Student: The target is a DUF1566 domain-containing protein: MNMPTPTAATIPQLAEGEIYVGGVANTAGELHHVILLPGDNDDATWQVQMEWAQSIGGDLPTRVEMLFLLENHRDEFQPDAYWSNQPDTDPGYSGWAWFQTFYYGFQHCYDQNYRCRARAVRRLPI

The starting minibinder is: EDLPAVEVIALDPKYREPEDPKYFFSVAIKRGEESIQIDGFANSLEEVKEKIEEIAKKLGYKDFEEAYAAAKKVFPSRSNLDKV

Here is the predicted structure of the unmutated complex.
Amino acid sequence: MNMPTPTAATIPQLAEGEIYVGGVANTAGELHHVILLPGDNDDATWQVQMEWAQSIGGDLPTRVEMLFLLENHRDEFQPDAYWSNQPDTDPGYSGWAWFQTFYYGFQHCYDQNYRCRARAVRRLPI
Amino acid sequence: EDLPAVEVIALDPKYREPEDPKYFFSVAIKRGEESIQIDGFANSLEEVKEKIEEIAKKLGYKDFEEAYAAAKKVFPSRSNLDKV
């Protein structure tokens, strides 16, 4: 009796300087390949970093994606704070957004007019 | 009037060395649409309270307990020191 060979998951083609981060489910339970794009943008406001990430074909990471990056790719980041794409949804904190530090590995919020670094990811459905 | 929020995070030992701080804290003060955030690090919850009390007194509160009670009233989900 032959056991079926499991089909290996196919990692998408990566451009030069891209790093595969992983398969991450969104809030609807849909899996996406997450790919870290090259580039590390100097300190800027949240809106500037959101626009910068889009300008290079990506998006800022989600908080979940930031945890994957911290766990497996900490060396790809400076020991500094990096903006996520998630605004703060607490009613008293309108105009704030989440960031993650890569020096002690924690997440917190700043006013969106504060300055953090950014790196961008792109996502492909699995 | 200043409306502080007090957030405390116990830092994960996985991502720090033993000599690194054990806690991060943040005191946020909103005045209309602007906010001021004062962050710090500490090695114990007692040190967190001491540092927050210094900030609170500069803001015109009598002591830490008065400032924290005000913070919990306005920002109950964010002011988390009693949950750490």

Tutor: All structures and binding changes here are computer predictions rather than laboratory measurements.

Student: What happens when binder phenylalanine 24 goes to glutamine and lysine 30 to leucine?

Tutor: This mutant is predicted to impair binding severely, so the starting design remains the parent. There, Phe24 rests against target Phe106 and His108, while Lys30, on the same strand, hydrogen-bonds to the backbone of target Gly92. The mutant cannot be placed reliably on the target, and losing either the ring or the amine could be responsible.

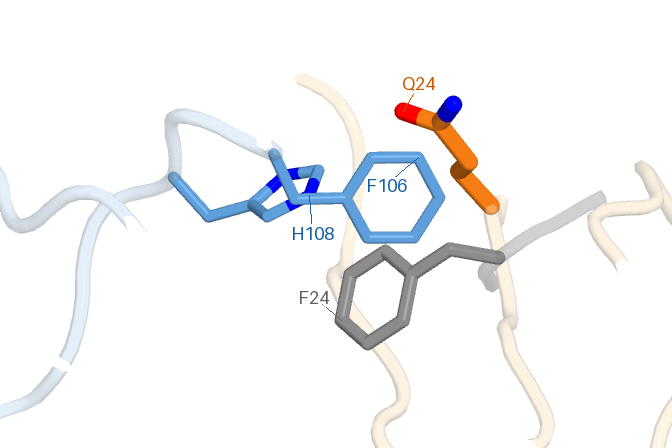
Phenylalanine 24 to glutamine, with the old side chain gray, the new one orange, and target Phe106 and His108 blue. Each close-up shows one of several predicted models, with close polar atoms joined by dashes; the text counts only contacts that most of the models share.

Student: What about phenylalanine 75 to asparagine, with leucine 81 to isoleucine?

Tutor: The pair is predicted to improve binding, and this mutant becomes the parent. In a binder loop, Phe75 lies against target Gly92 and Tyr93, and the smaller, polar Asn75 keeps the Tyr93 contact. Neither residue at 81 touches the target steadily. Position 75 looks the likelier cause, but this mutant doesn't separate the swaps.

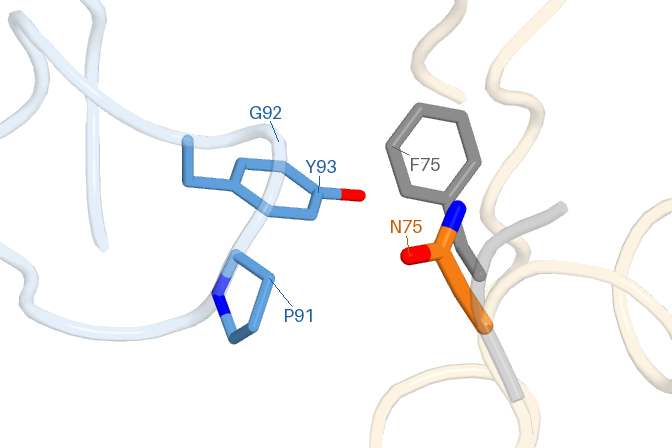
Phenylalanine 75 to asparagine, beside target Pro91, Gly92 and Tyr93.

Student: And arginine 78 to lysine?

Tutor: Predicted binding is greatly impaired, so Arg78 stays. From that same loop it forms salt bridges with target Asp88 and Asp90 and leans on Tyr93. Lysine keeps the charge but gives no dependable complex, suggesting that arginine's flat, branched tip matters too.

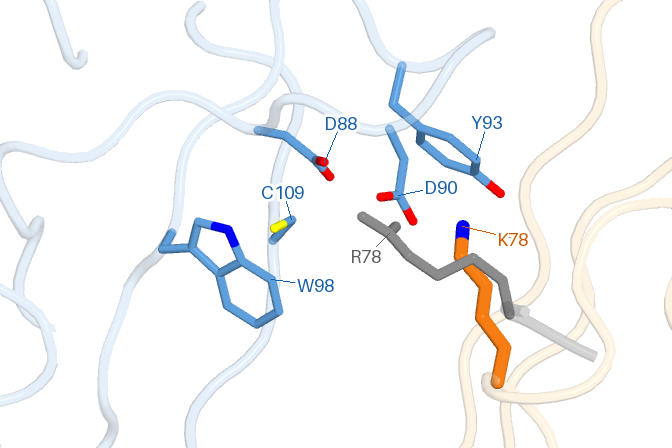
Arginine 78 to lysine, overlaid on the parent's pose near target Asp88, Asp90 and Tyr93.

Student: How does tyrosine 15 to phenylalanine fare?

Tutor: It is predicted to impair binding sharply and is dropped. The binder's loop residue Tyr15 touches target Leu70 and Gly105, hydrogen-bonds to Glu71, and has a backbone hydrogen bond with Arg74. The mutant's placement is uncertain, but phenylalanine lacks only the hydroxyl, which points to the Glu71 bond.

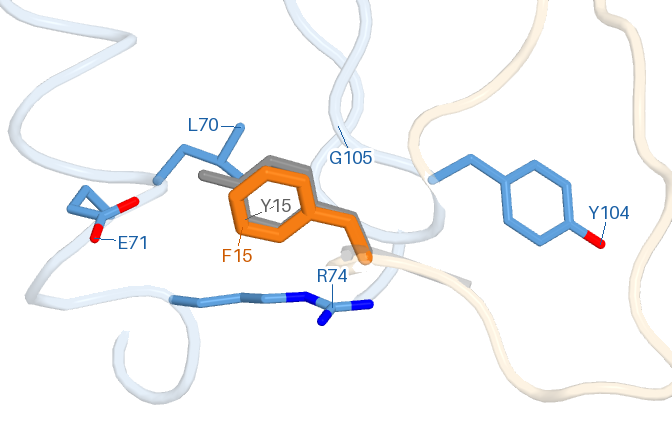
Tyrosine 15 to phenylalanine, overlaid on the parent's pose near target Leu70, Glu71 and Arg74.

Student: Leucine 3 to asparagine, plus phenylalanine 24 to glutamate?

Tutor: Together they strongly impair predicted binding, and the parent stands. Binder Leu3 only grazes target Gly92, whereas Phe24 covers target Phe106 and His108. No clear arrangement emerges. Both polar replacements of Phe24 fare badly, hinting that this patch prefers a ring, though each comes with another swap.

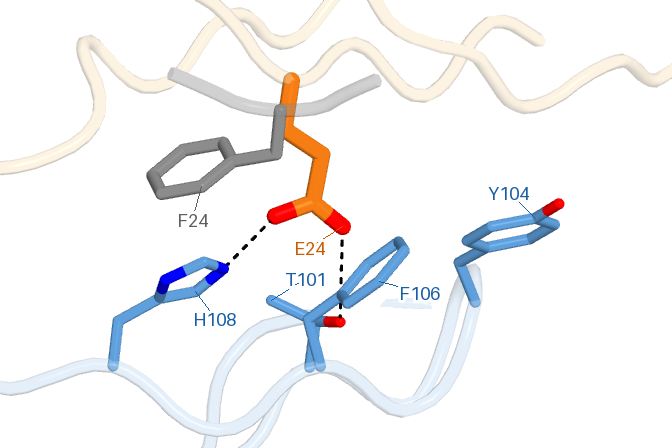
Phenylalanine 24 to glutamate, near target Tyr104, Phe106 and His108.

Student: What does glutamate 7 to arginine do?

Tutor: It is expected to impair binding heavily, so Glu7 is kept. On the binder's first strand, Glu7 lies against target His108 and hydrogen-bonds to it. Arginine is longer and oppositely charged, and either property might explain why the mutant finds no settled position.

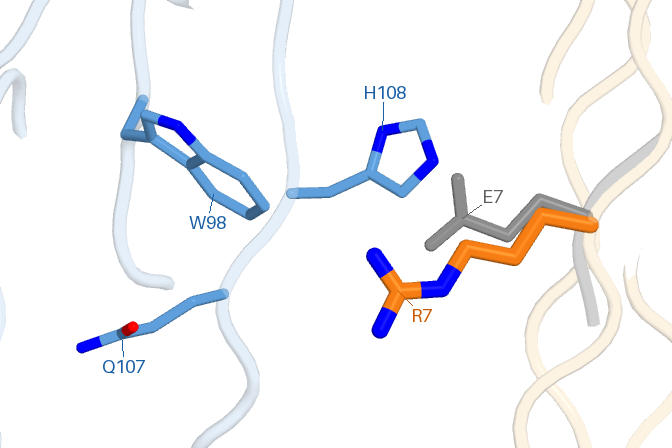
Glutamate 7 to arginine, overlaid on the parent's pose near target Trp98, Gln107 and His108.

Student: Suppose lysine 30 goes to tyrosine and glutamine 37 to isoleucine.

Tutor: Modelled binding is badly impaired, and neither swap is retained. In this parent Lys30 just brushes target Gly92 and Ser94. Gln37, on the binder's third strand, meets target Trp96 and Tyr110 and makes backbone-involving hydrogen bonds with Cys109 and Tyr114. Losing its amide is a plausible cause, but the mutant's contacts are uncertain and Tyr30 may contribute.

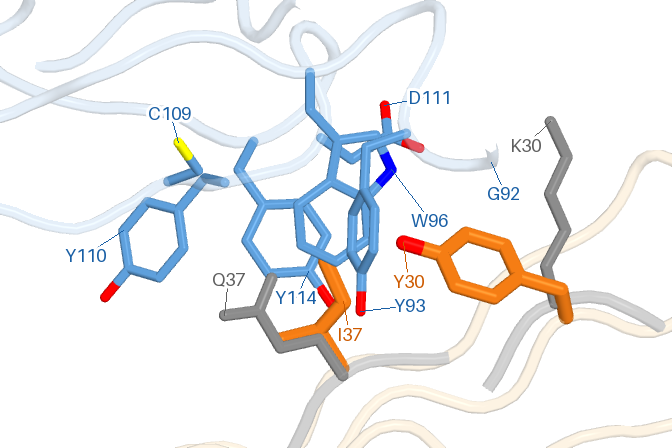
Glutamine 37 to isoleucine and lysine 30 to tyrosine, overlaid on the parent's pose near target Gly92, Trp96, Cys109 and Tyr110.

Student: And alanine 28 to leucine, with phenylalanine 41 to glycine?

Tutor: These are predicted to impair binding greatly, leaving the parent unchanged. From the binder's strands, Ala28 sits against target Trp96, and Phe41 against target Tyr104 and Phe106. Leucine may crowd the tryptophan, while glycine removes a ring and could loosen the strand. There is no trustworthy complex to distinguish these possibilities.

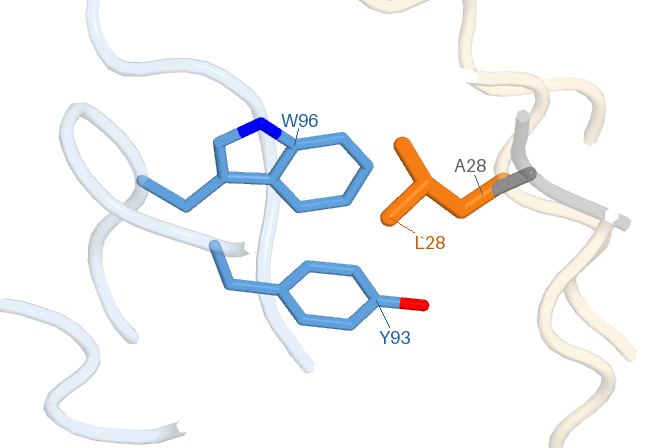
Alanine 28 to leucine, overlaid on the parent's pose near target Tyr93 and Trp96.

Student: What of lysine 51 to glutamine?

Tutor: That swap severely impairs predicted binding and is discarded. Lys51 sits in the binder's helix with no lasting target contact, so the contacts don't explain the result.

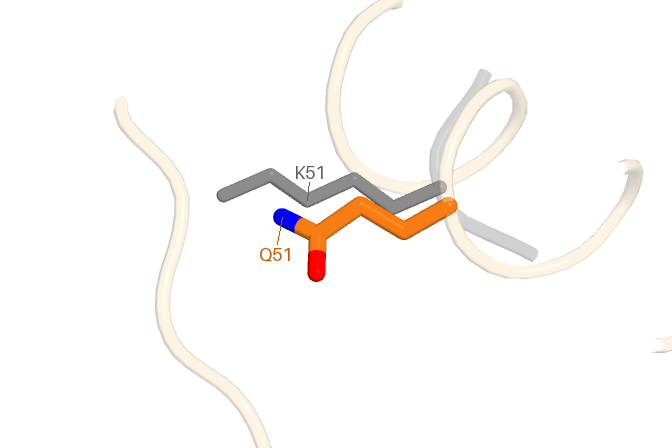
Lysine 51 to glutamine, overlaid on the parent's pose with no target residue nearby.

Student: Serine 35 to asparagine, together with phenylalanine 41 to isoleucine?

Tutor: A large impairment of binding is predicted, so the parent stays. Ser35, on the binder's third strand, skims target Trp96 and Asp111. Isoleucine at 41 remains hydrophobic but may not replace a flat ring against target Tyr104 and Phe106. The mutant's placement is unresolved, and either swap could matter.

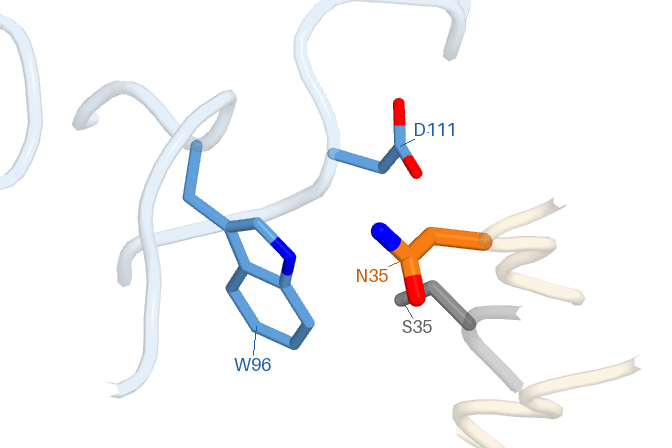
Serine 35 to asparagine, beside target Trp96 and Asp111.

Student: How about isoleucine 38 to glutamate?

Tutor: Predicted binding improves, and Glu38 joins the parent. Neither side chain at this third-strand position makes steady contact with the target, so any effect is presumably indirect.

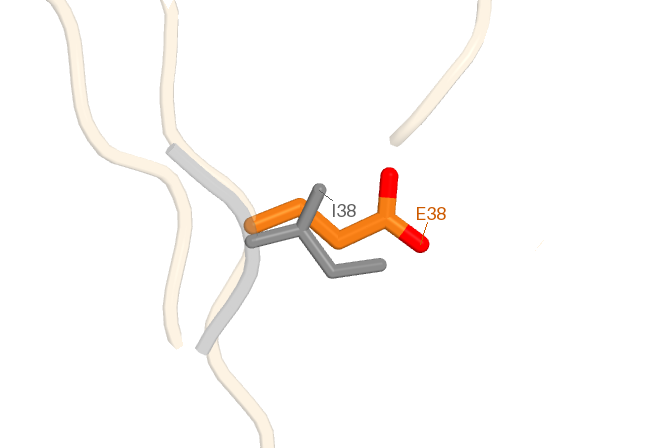
Isoleucine 38 to glutamate, with no target residue nearby.

Student: What follows from proline 21 to serine and serine 77 to tyrosine?

Tutor: They are predicted to impair binding markedly, and both are dropped. In the binder's loops, Pro21 rests on target Tyr104, and Ser77 scarcely reaches target Asp90. Serine at 21 might slacken its loop, or tyrosine at 77 might be too bulky, but no reliable structure settles it.

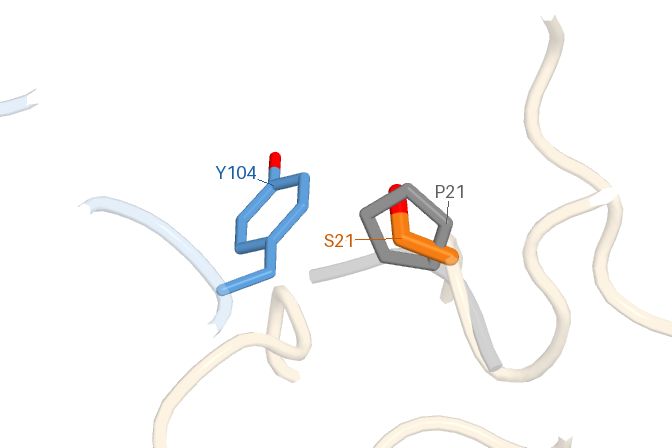
Proline 21 to serine, overlaid on the parent's pose near target Tyr104.

Student: And aspartate 39 to alanine?

Tutor: Computed binding is strongly impaired, so Asp39 remains. In the parent's third strand it touches target Tyr110 only lightly. Alanine's side chain cannot accept a hydrogen bond from that tyrosine, but so faint a contact hardly explains why no convincing complex forms.

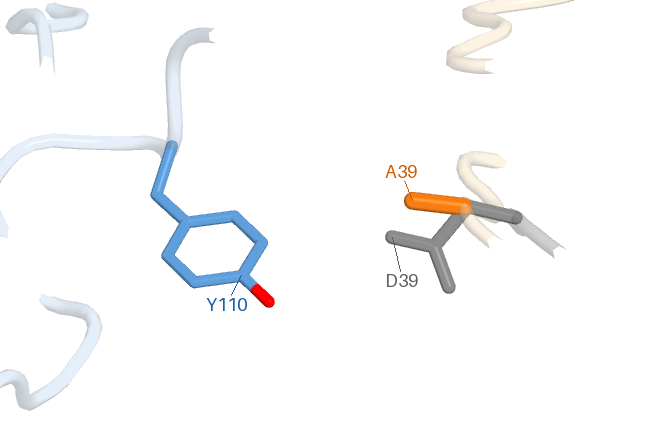
Aspartate 39 to alanine, overlaid on the parent's pose near target Tyr110.

Student: Glutamate 7 to aspartate, with leucine 11 to isoleucine?

Tutor: This pair is predicted to impair binding severely and isn't kept. Binder Glu7 hydrogen-bonds to target His108, and loop residue Leu11 nestles against target Tyr104 and Phe106. The new contacts are uncertain, but charge and hydrophobicity are preserved, suggesting that reach or branching matters.

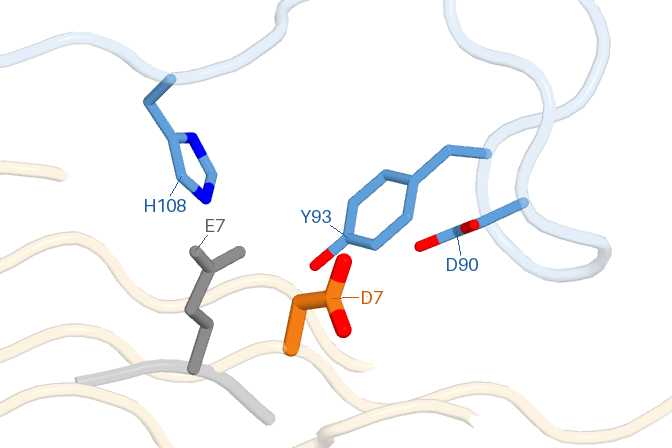
Glutamate 7 to aspartate, overlaid on the parent's pose near target Asp90, Tyr93 and His108.

Student: What about tyrosine 15 to glycine and lysine 30 to glycine?

Tutor: They greatly impair modelled binding, and the parent carries on. Glycine removes the Tyr15 side chain that meets target Leu70 and Glu71, and the Lys30 amine, here bonded to the backbone of target Ser94. Those losses, or added flexibility, could explain the mutant's poorly defined position.

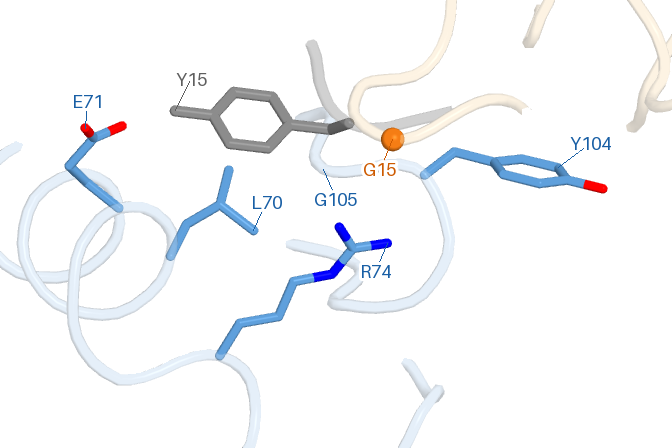
Tyrosine 15 to glycine, overlaid on the parent's pose near target Leu70, Glu71 and Arg74.

Student: And serine 77 to glutamate, with serine 79 to asparagine?

Tutor: Binding is predicted to improve, making this mutant the parent. Glu77 gives up serine's glancing contact with target Asp90, while Asn79 hydrogen-bonds to target Tyr93, where Ser79 has no steady partner. Elsewhere, binder Glu7 settles against Tyr93 and loses its hydrogen bond to target His108. Binder Gln37 gains contacts with target Tyr114, and binder Ser35 lets go of target Trp96. Closer engagement of Tyr93 may be the benefit, though neither swap can be credited alone.

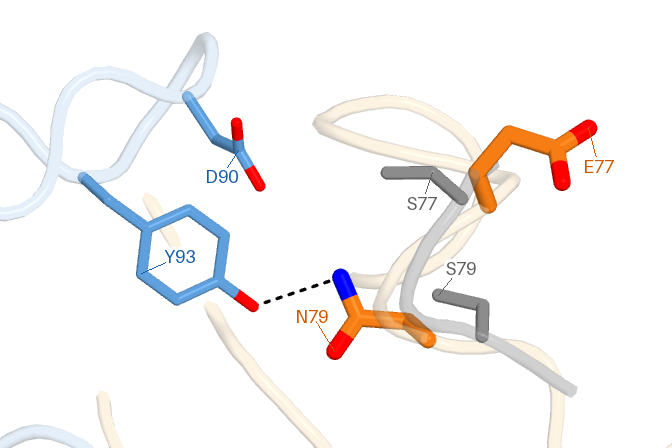
Serine 79 to asparagine and serine 77 to glutamate, beside target Asp90 and Tyr93.

Student: Lysine 14 to aspartate, plus asparagine 75 to tyrosine?

Tutor: These are expected to impair binding sharply, so neither is adopted. Binder Lys14 forms a salt bridge from its loop to target Glu71, which aspartate would probably repel. Asn75 touches target Tyr93 and now hydrogen-bonds to the backbone of target Pro91, a fit that tyrosine may spoil. The mutant's own contacts are unclear.

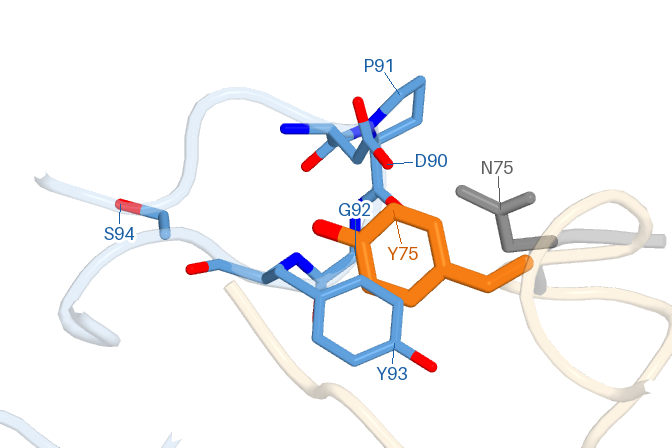
Asparagine 75 to tyrosine, overlaid on the parent's pose near target Pro91, Gly92 and Tyr93.

Student: What does asparagine 75 to phenylalanine do?

Tutor: It is predicted to impair binding greatly, so Asn75 stays. Phe75 lies against target Asp90, Pro91 and Tyr93 but lacks the hydrogen bond to Pro91. Binder Glu7 leaves Tyr93 and regains its bond to target His108, and binder Arg78 loses contact with target Trp98. This swap isolates position 75, and suggests that the target loop favors a small hydrogen-bonding partner there over a ring.

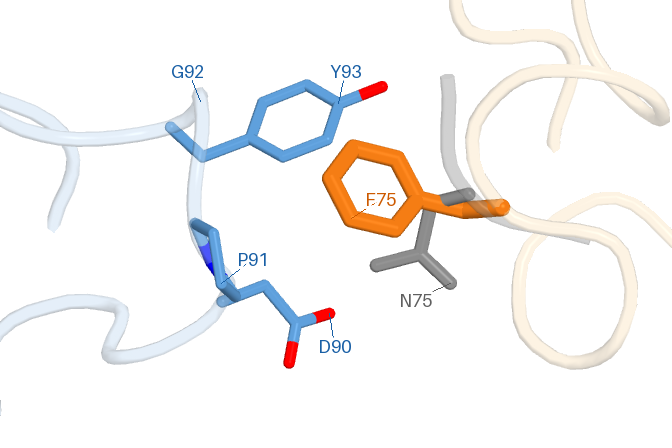
Asparagine 75 to phenylalanine, beside target Asp90, Pro91, Gly92 and Tyr93.

Student: Which design is best overall?

Tutor: The one carrying Glu38, Asn75, Glu77, Asn79 and Ile81. Its interface is confidently modelled, and its predicted binding is far better than the starting design's: EDLPAVEVIALDPKYREPEDPKYFFSVAIKRGEESIQEDGFANSLEEVKEKIEEIAKKLGYKDFEEAYAAAKKVNPERNNIDKV

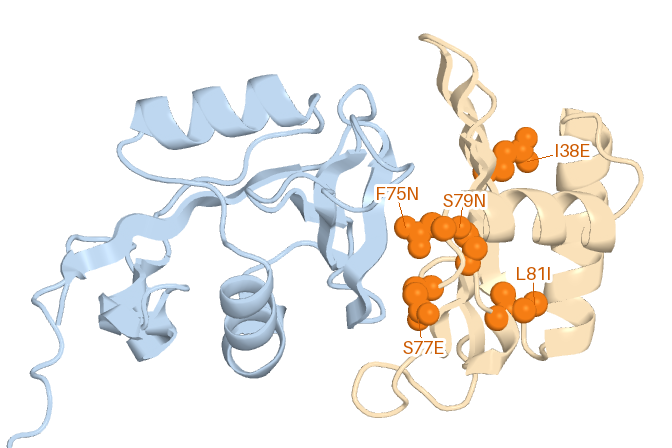
The final complex, with the target pale blue, the binder pale orange and the changed side chains as orange spheres.

Student: So what does this target want from a binder?

Tutor: The predictions favor hydrophobic cover for the target's Tyr104, Phe106 and His108 patch, supplied by binder Ile9, Leu11, Pro21, Phe24 and Phe41. Beside it, small Ala28 and the amide-bearing Gln37 meet target Trp96, and binder Asp39 hydrogen-bonds to target Tyr110.

Around that center, they favor specific polar partners. Target Glu71 takes the binder's Tyr15 hydroxyl and Lys14 charge. The target loop from Asp88 to Tyr93 takes Arg78 for its aspartates, Asn75 for its backbone, and Glu7 and Asn79 for its tyrosine.

Single swaps argue against Arg7, Phe15, Ala39, Phe75, Lys78 and, for unexplained reasons, Gln51 in the binder. Paired swaps caution, less firmly, against removing the rings at 24 and 41. Even a chemically similar replacement can sharply impair predicted binding, so shape and hydrogen-bonding groups deserve as much care as charge.